Side chains at the interface of a minibinder and a bacterial polyketide cyclase

The surface that this binder covers on its target, a bacterial polyketide cyclase, spans a helix, several strands and the loops around them. It mixes aromatic rings and prolines with exposed aspartates, and glycines leave flat stretches along the helix. The binder is a 67-residue miniprotein with three helices. All structures and outcomes here are computed rather than measured, so the predicted effects on binding may be mistaken.

Target sequence: MPDLTITRVFDAPRELVFAAWIDPDQLASWLGPHGYTGSAVTLATRPGGAWRACIRSPDGDEHWMHGVYREITAPARLVFTFVWDTEGDLRTETLVTIDFADFDGKTEMTFVQTGFPTPADRDGHHDGWTSSFADLTGFIHHRREEDR

Starting binder: GLSREEIRAMARSFFEVLAARYKQRVEEDGLPRDPDAAVDVYLQGFFPNPSESEKALLRRLVRRALR

A model of the two together, with the target as the first chain:
Amino acid sequence: MPDLTITRVFDAPRELVFAAWIDPDQLASWLGPHGYTGSAVTLATRPGGAWRACIRSPDGDEHWMHGVYREITAPARLVFTFVWDTEGDLRTETLVTIDFADFDGKTEMTFVQTGFPTPADRDGHHDGWTSSFADLTGFIHHRREEDR
Amino acid sequence: GLSREEIRAMARSFFEVLAARYKQRVEEDGLPRDPDAAVDVYLQGFFPNPSESEKALLRRLVRRALR
């Protein structure tokens, strides 16, 4: 089955990048492709804990997602399941594994998502995450200046 | 804060990327020159239930890109 991998370097320590994933207000600030806004983020940040989030288009179209944390090893690794909420249908559950490696005071984030039923699903998610991570870069830069 | 039109322009720029990638696949992989197929490949692959507004936007941008 097709998998996706995205590797991205952030000019910030791992703790800042990791926090952007597990703090609900921070996650809501960058989650979603450019032009979408995150909202209603609920995170029970422990192994077995549930999470849920919404991204909203400029016209108010809502797309809800949810999952379960499988591993939380701050600031190095995050593992959780991911599935879109659908009316009457259960979408294929996927697994997200994120590793955060320290590299000379920067962070190399390796994002892997597995379990897509088709290459089209993988490709759509790849493009969505790529757009979202560009916004994450901007968010991390802003947070770094605030934490000084 | 940003106006609704500015926020729509941001989302439009993302959809322009999707349209350009679909055009590339038409040219390189022989996918159909059909905006409805682009919705099936990219938008539904990303969102399980895209809105009519989201679908209409991608179709329009793909049609323009394939001209």
């Amino acid at each position: 089955m097709p998998d996706l991998t995205i590797t991205r370097v952030f000019d910030a320590p791992r703790e800042l990048v990791f926090a952007a994933w597990i703090d609900p207000d921070q996650l809501a600030s960058w989650l979603g492709p450019h032009g979408y806004t995150g909202s209603a983020v609920t995170l029970a940040t422990r192994p077995g804990g549930a999470w849920r989030a919404c991204i909203r288009s400029p016209d108010g179209d809502e797309h809800w997602m949810h999952g379960v944390y499988r591993e939380i090893t701050a600031p190095a690794r995050l593992v959780f399941t991911f599935v879109w909420d659908t009316e009457g249908d259960l979408r294929t559950e996927t697994l997200v594994t994120i590793d955060f490696a320290d590299f000379d005071g920067k962070t190399e984030m390796t994002f892997v998502q597995t379990g897509f039923p088709t290459p089209a699903d993988r490709d759509g998610h790849h493009d969505g995450w790529t757009s979202s991570f560009a916004d994450l870069t901007g968010f991390i830069h802003h947070r770094r200046e605030e934490d000084r | 804060g940003l106006s609704r039109e500015e926020i729509r322009a941001m989302a439009r720029s993302f959809f322009e990327v999707l349209a350009a990638r679909y055009k590339q696949r038409v040219e390189e992989d022989g996918l159909p020159r059909d905006p409805d197929a682009a919705v099936d490949v990219y938008l539904q692959g990303f969102f399980p239930n895209p809105s009519e507004s989201e679908k209409a936007l991608l179709r329009r941008l793909v049609r323009r890109a394939l001209r």

Each mutant is made from the reference, the best design so far, and compared with it. The starting binder is the first reference, and every replacement is in the binder.

1. What does V41F do in helix 2? The mutant scores above the reference. Valine only grazes A120 on the target's helix, whereas phenylalanine reaches far enough to rest against it. The added nonpolar contact is a likely reason for the gain, and V41F is carried forward.

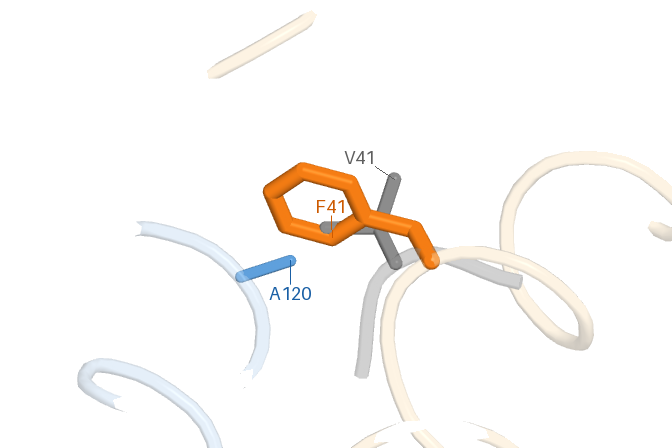
V41F beside target A120, with the old side chain in gray, the new one in orange and the target in blue. Only one of the repeated predictions is pictured each time, with dashes for its possible hydrogen bonds; the discussion ignores those that don't recur across predictions.

2. How does M10R fare in helix 1? It scores far below the reference. Arginine keeps methionine's contact with target H34 and adds a salt bridge to target D135, while binder F46 gains contact with target P33. However, binder F15 loses its packing against target Y36, as does binder E54 against target D61 and H63. The new charge pair apparently cannot make up for those losses.

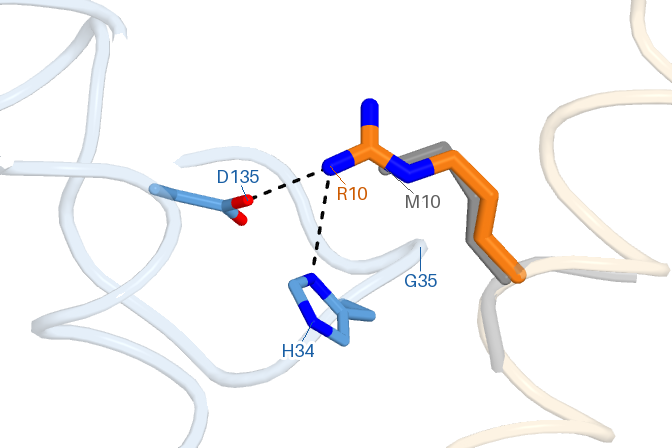
M10R with target H34, G35 and D135.

3. What comes of F47Y, in the loop after helix 2? This mutant scores far below the reference. Phenylalanine nestles among target Y36, I55, H63 and W84, but the tyrosine version cannot be placed reliably on the target. The only addition is a hydroxyl, which suggests that this largely aromatic pocket lacks either the room or a hydrogen-bond partner for it.

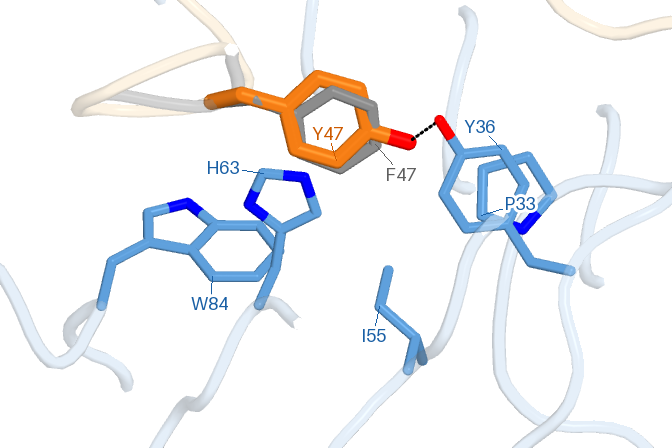
F47Y with target P33, Y36, I55, H63 and W84.

4. How does F46W, at the end of helix 2, compare? It scores below the reference. Like phenylalanine, tryptophan lies against target G124, H125 and G128 and makes a backbone hydrogen bond to target W84. It also packs against W84, so lost contacts do not explain the result. The larger ring may simply fit less comfortably against the target's helix.

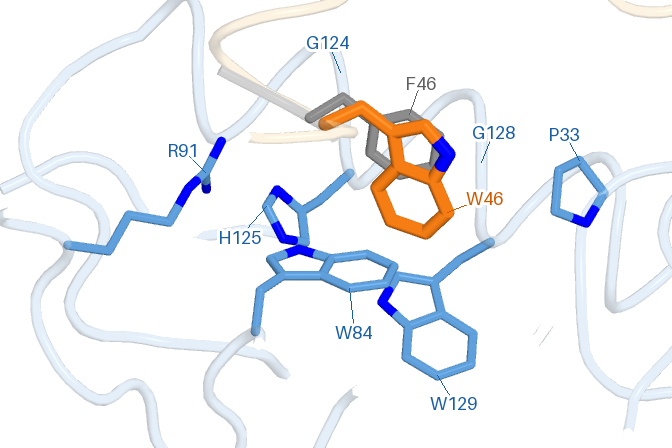
F46W with target P33, W84, R91, G124, H125, G128 and W129.

5. What happens with F14M in helix 1? The mutant scores far below the reference. The phenylalanine ring bridges P33 in a target loop and D127, G128 and S131 on the target's helix. With methionine, no dependable bound arrangement emerges. A flexible chain, though still hydrophobic, probably cannot cover this surface as a broad, rigid ring does.

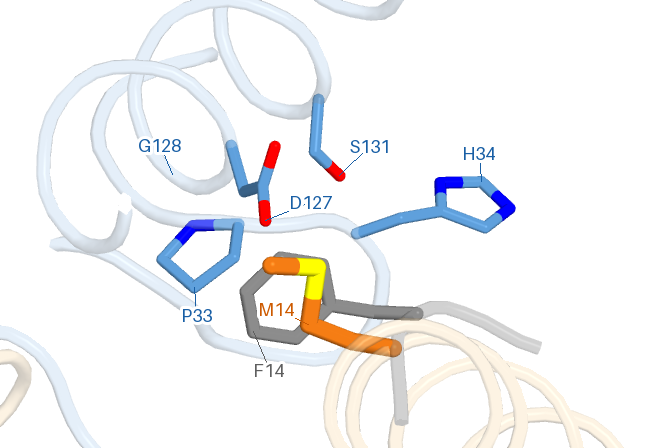
F14M with target P33, H34, D127, G128 and S131.

6. What about F15Q, one position along? It scores far below the reference. Phenylalanine leans on target Y36, and with glutamine the binder's position becomes uncertain. A polar amide is plausibly a poor substitute where one aromatic ring meets another.

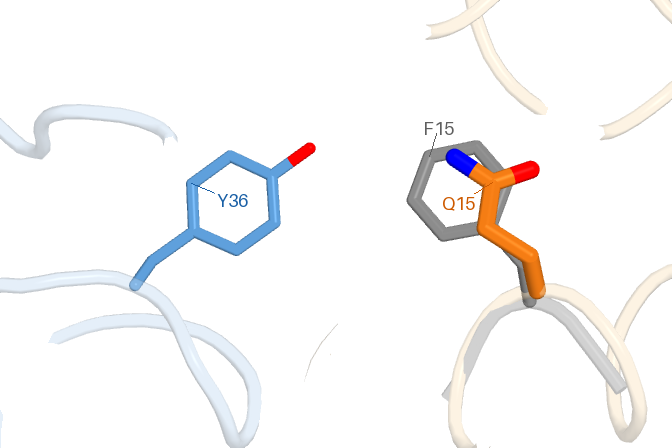
F15Q beside target Y36.

7. Where does the loop replacement F47L land? It scores below the reference. Leucine still touches target Y36 and H63 but no longer reaches I55 or W84, suggesting an underfilled pocket. Elsewhere, binder F41 gains contact with target D123, and binder Y42 and the G45 backbone form hydrogen bonds to target D127 and H125, respectively. Binder F14, P48 and E54 lose their respective packing against target D127, R91 and H63. The drop is milder than with tyrosine, so the pocket seems to tolerate missing bulk better than an added hydroxyl.

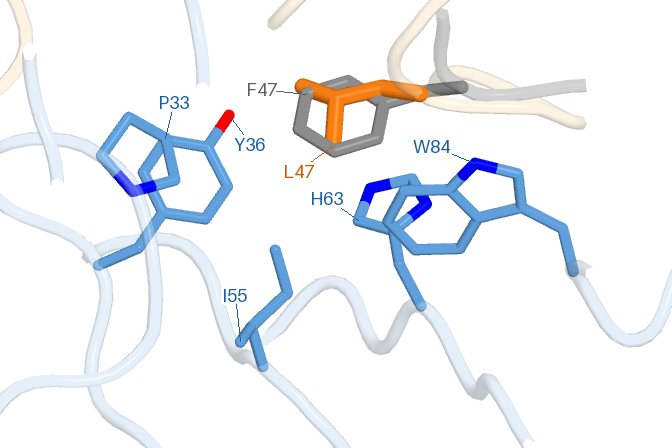
F47L with target P33, Y36, I55, H63 and W84.

8. What is the effect of F15V in helix 1? This mutant scores far below the reference. No trustworthy placement shows what becomes of the contact with target Y36. Valine is nonpolar, but it is short and its branching suits helices poorly. Taken with the glutamine result, this points to a need for the reach and flat face of a ring.

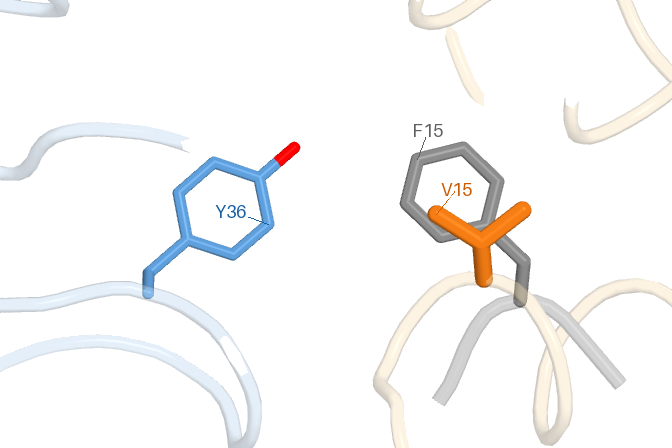
F15V beside target Y36.

9. How does the design respond to R21L, later in helix 1? It scores far below the reference. Arginine lies against target D127 and forms a salt bridge with it. The mutant's bound position is unresolved, but leucine has no charge to offer an aspartate, so losing that pairing is the likely cost.

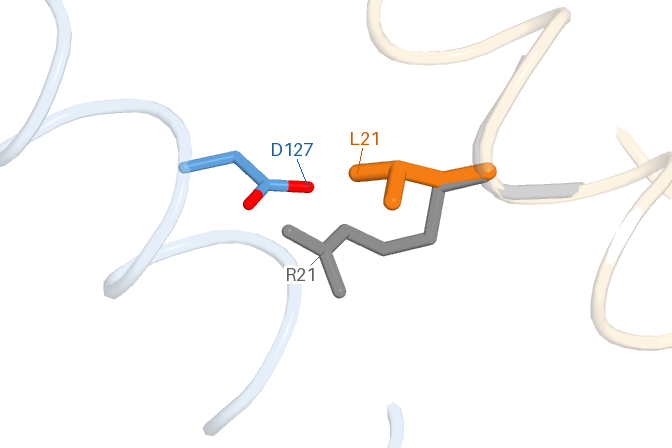
R21L beside target D127, with the mutant laid onto the reference's pose.

10. What do F41V+Q44D do together in helix 2? The pair scores far below the reference. Valine again only skims target A120. Glutamine 44 has a backbone hydrogen bond with target R91, whereas aspartate hardly meets target R91 or D121. The salt bridge from binder R25 to target D123 also disappears. The first mutant shows that returning to valine costs something by itself, and a negative charge near target D121 may add to the penalty.

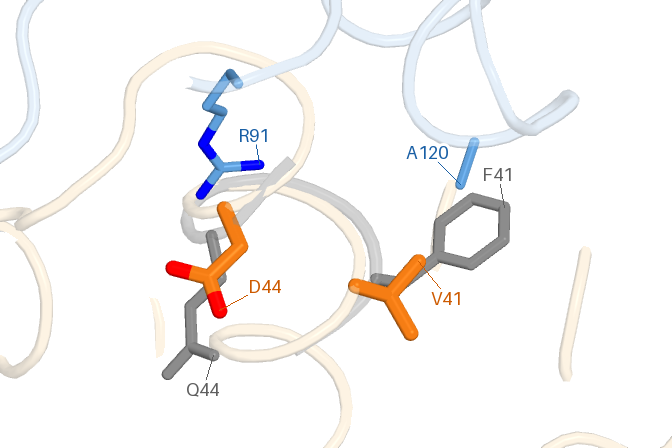
F41V+Q44D with target R91 and A120.

11. Does V62M in helix 3 change anything? Yes, it scores below the reference. Neither side chain keeps a steady contact with the target, and the only interface change is a new hydrogen bond from binder Y42 to target D127. The contacts leave this result unexplained, though methionine might disturb the binder's own packing.

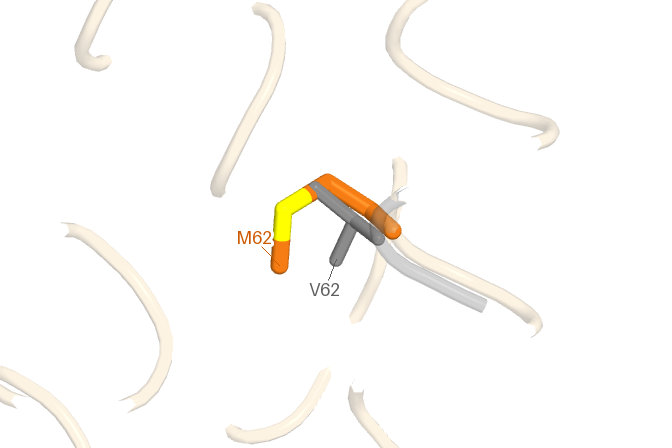
V62M, with no target residue close enough to be drawn.

12. How do F41Q+F46L fare in helix 2? Together they score above the reference. Glutamine only brushes target A120 and D123, giving up the ring's packing against A120. Leucine keeps the backbone hydrogen bond to target W84 and the contacts with target G124 and G128, but leaves H125. That histidine now forms a hydrogen bond with the backbone of binder G45, while binder R25 loses its salt bridge to target D123. Smaller side chains may let helix 2 settle more comfortably, but neither replacement can be credited alone. Both are carried forward.

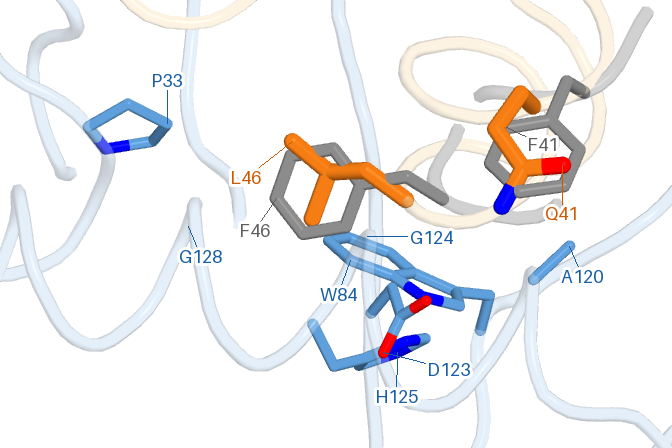
F41Q+F46L with target P33, W84, A120, D123, G124, H125 and G128.

13. What follows from Y42I in the same helix? The mutant scores above the reference. Tyrosine makes only glancing contact with target D123, G124 and D127, and isoleucine touches G124 and D127 just as lightly. Binder F14 and L46 both lose contact with target G128, and L46 loses its backbone hydrogen bond to target W84. These changes do not account for the gain, although a compact nonpolar side chain may fit better within the binder. Y42I joins the reference.

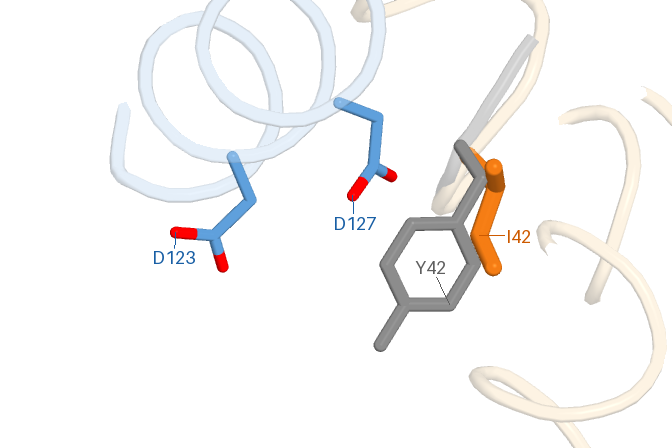
Y42I with target D123 and D127.

14. What results from R21G+E54D, in helices 1 and 3? This mutant scores far below the reference, and its place on the target is uncertain. Glycine removes the side chain that pairs with target D127 and may loosen helix 1. Binder E54 hydrogen-bonds to target Y36 and H63 while lying against the like-charged target D61. Aspartate keeps that charge but may be too short for those bonds. Either replacement, or both, could be responsible.

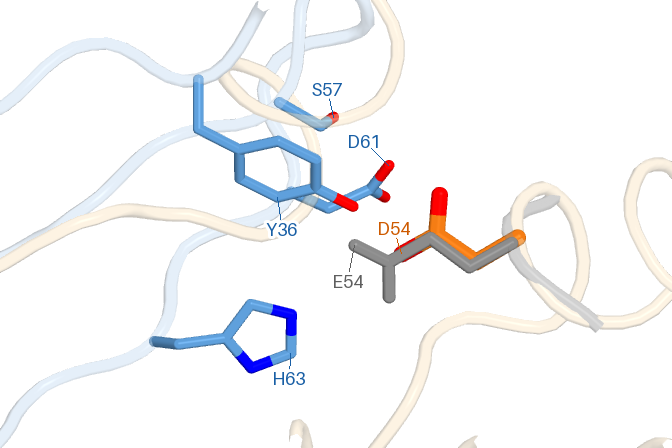
E54D with target Y36, S57, D61 and H63, the mutant laid onto the reference's pose.

15. Where do L46D+S53M, in helices 2 and 3, leave the design? It scores far below the reference, with no reliable model of the complex. Leucine covers target G124, and serine hydrogen-bonds to target D59. Aspartate would bring a charge to a spot that has held hydrophobic side chains, and methionine lacks serine's hydroxyl. Both are plausible costs, and this mutant cannot separate them.

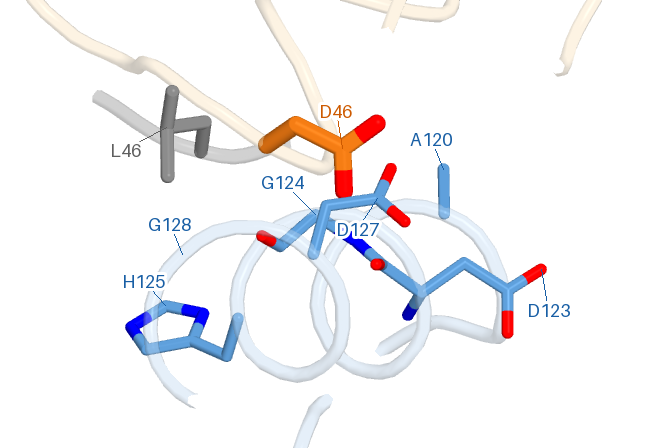
L46D with target A120, D123, G124, H125, D127 and G128, the mutant laid onto the reference's pose.

16. What does E54S do in helix 3? It scores far below the reference, and the binder has no well-defined seat on the target. Serine removes a negative charge close to target D61, which might seem helpful. It is also much shorter than glutamate and probably cannot reach target Y36 and H63. Those hydrogen bonds appear to be worth more than relief from the repulsion.

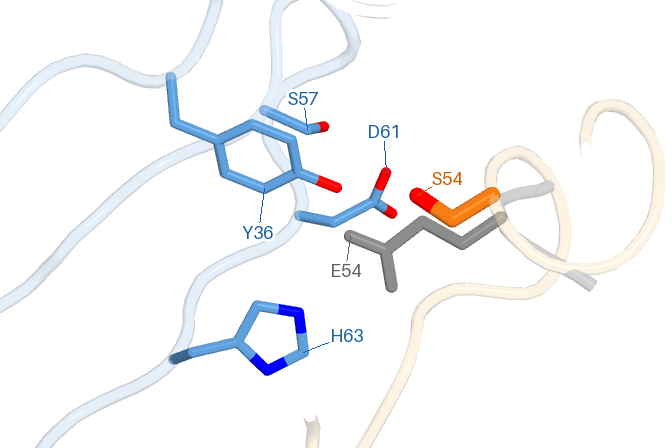
E54S with target Y36, S57, D61 and H63, the mutant laid onto the reference's pose.

The best design in the series is mutant 13, which differs from the start by V41Q+Y42I+F46L. It scores far above the starting binder, and its interface is predicted with confidence.

Final binder: GLSREEIRAMARSFFEVLAARYKQRVEEDGLPRDPDAAVDQILQGLFPNPSESEKALLRRLVRRALR

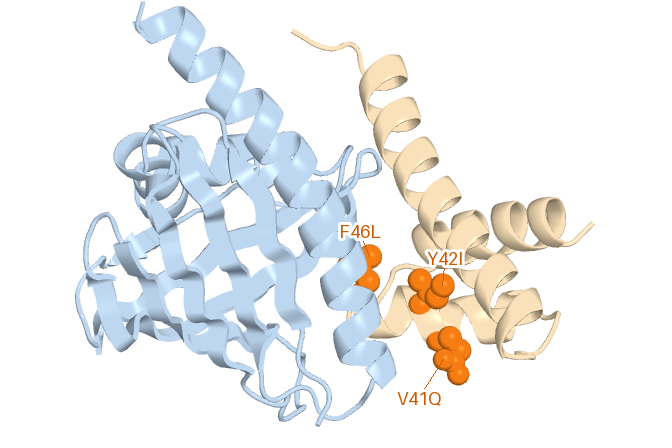
The whole final complex, with the target in pale blue, the binder in pale orange and the side chains that differ from the start as orange spheres.

What, then, does this target want from a binder? The predictions favor phenylalanine at binder positions 14, 15 and 47: F14 across target P33 and the neighboring helix, F15 against target Y36, and F47 among target Y36, I55, H63 and W84. Around these rings they favor long polar side chains, with binder R21 pairing with target D127 and binder E54 reaching target Y36 and H63. Methionine is preferred to arginine at binder position 10. Binder R8, S51 and S53 also meet the target's D59 and D61 in the model, though none is tested alone.

The room for improvement in this series lies in binder helix 2, where the predictions favor Q41, I42 and L46 together, all uncharged and moderate in size. They argue against tryptophan at 46, methionine at 62 and, less certainly, aspartate at 44 or 46. They also warn against giving up the aromatic anchors or the long polar side chains, and against assuming that an extra contact makes a better design.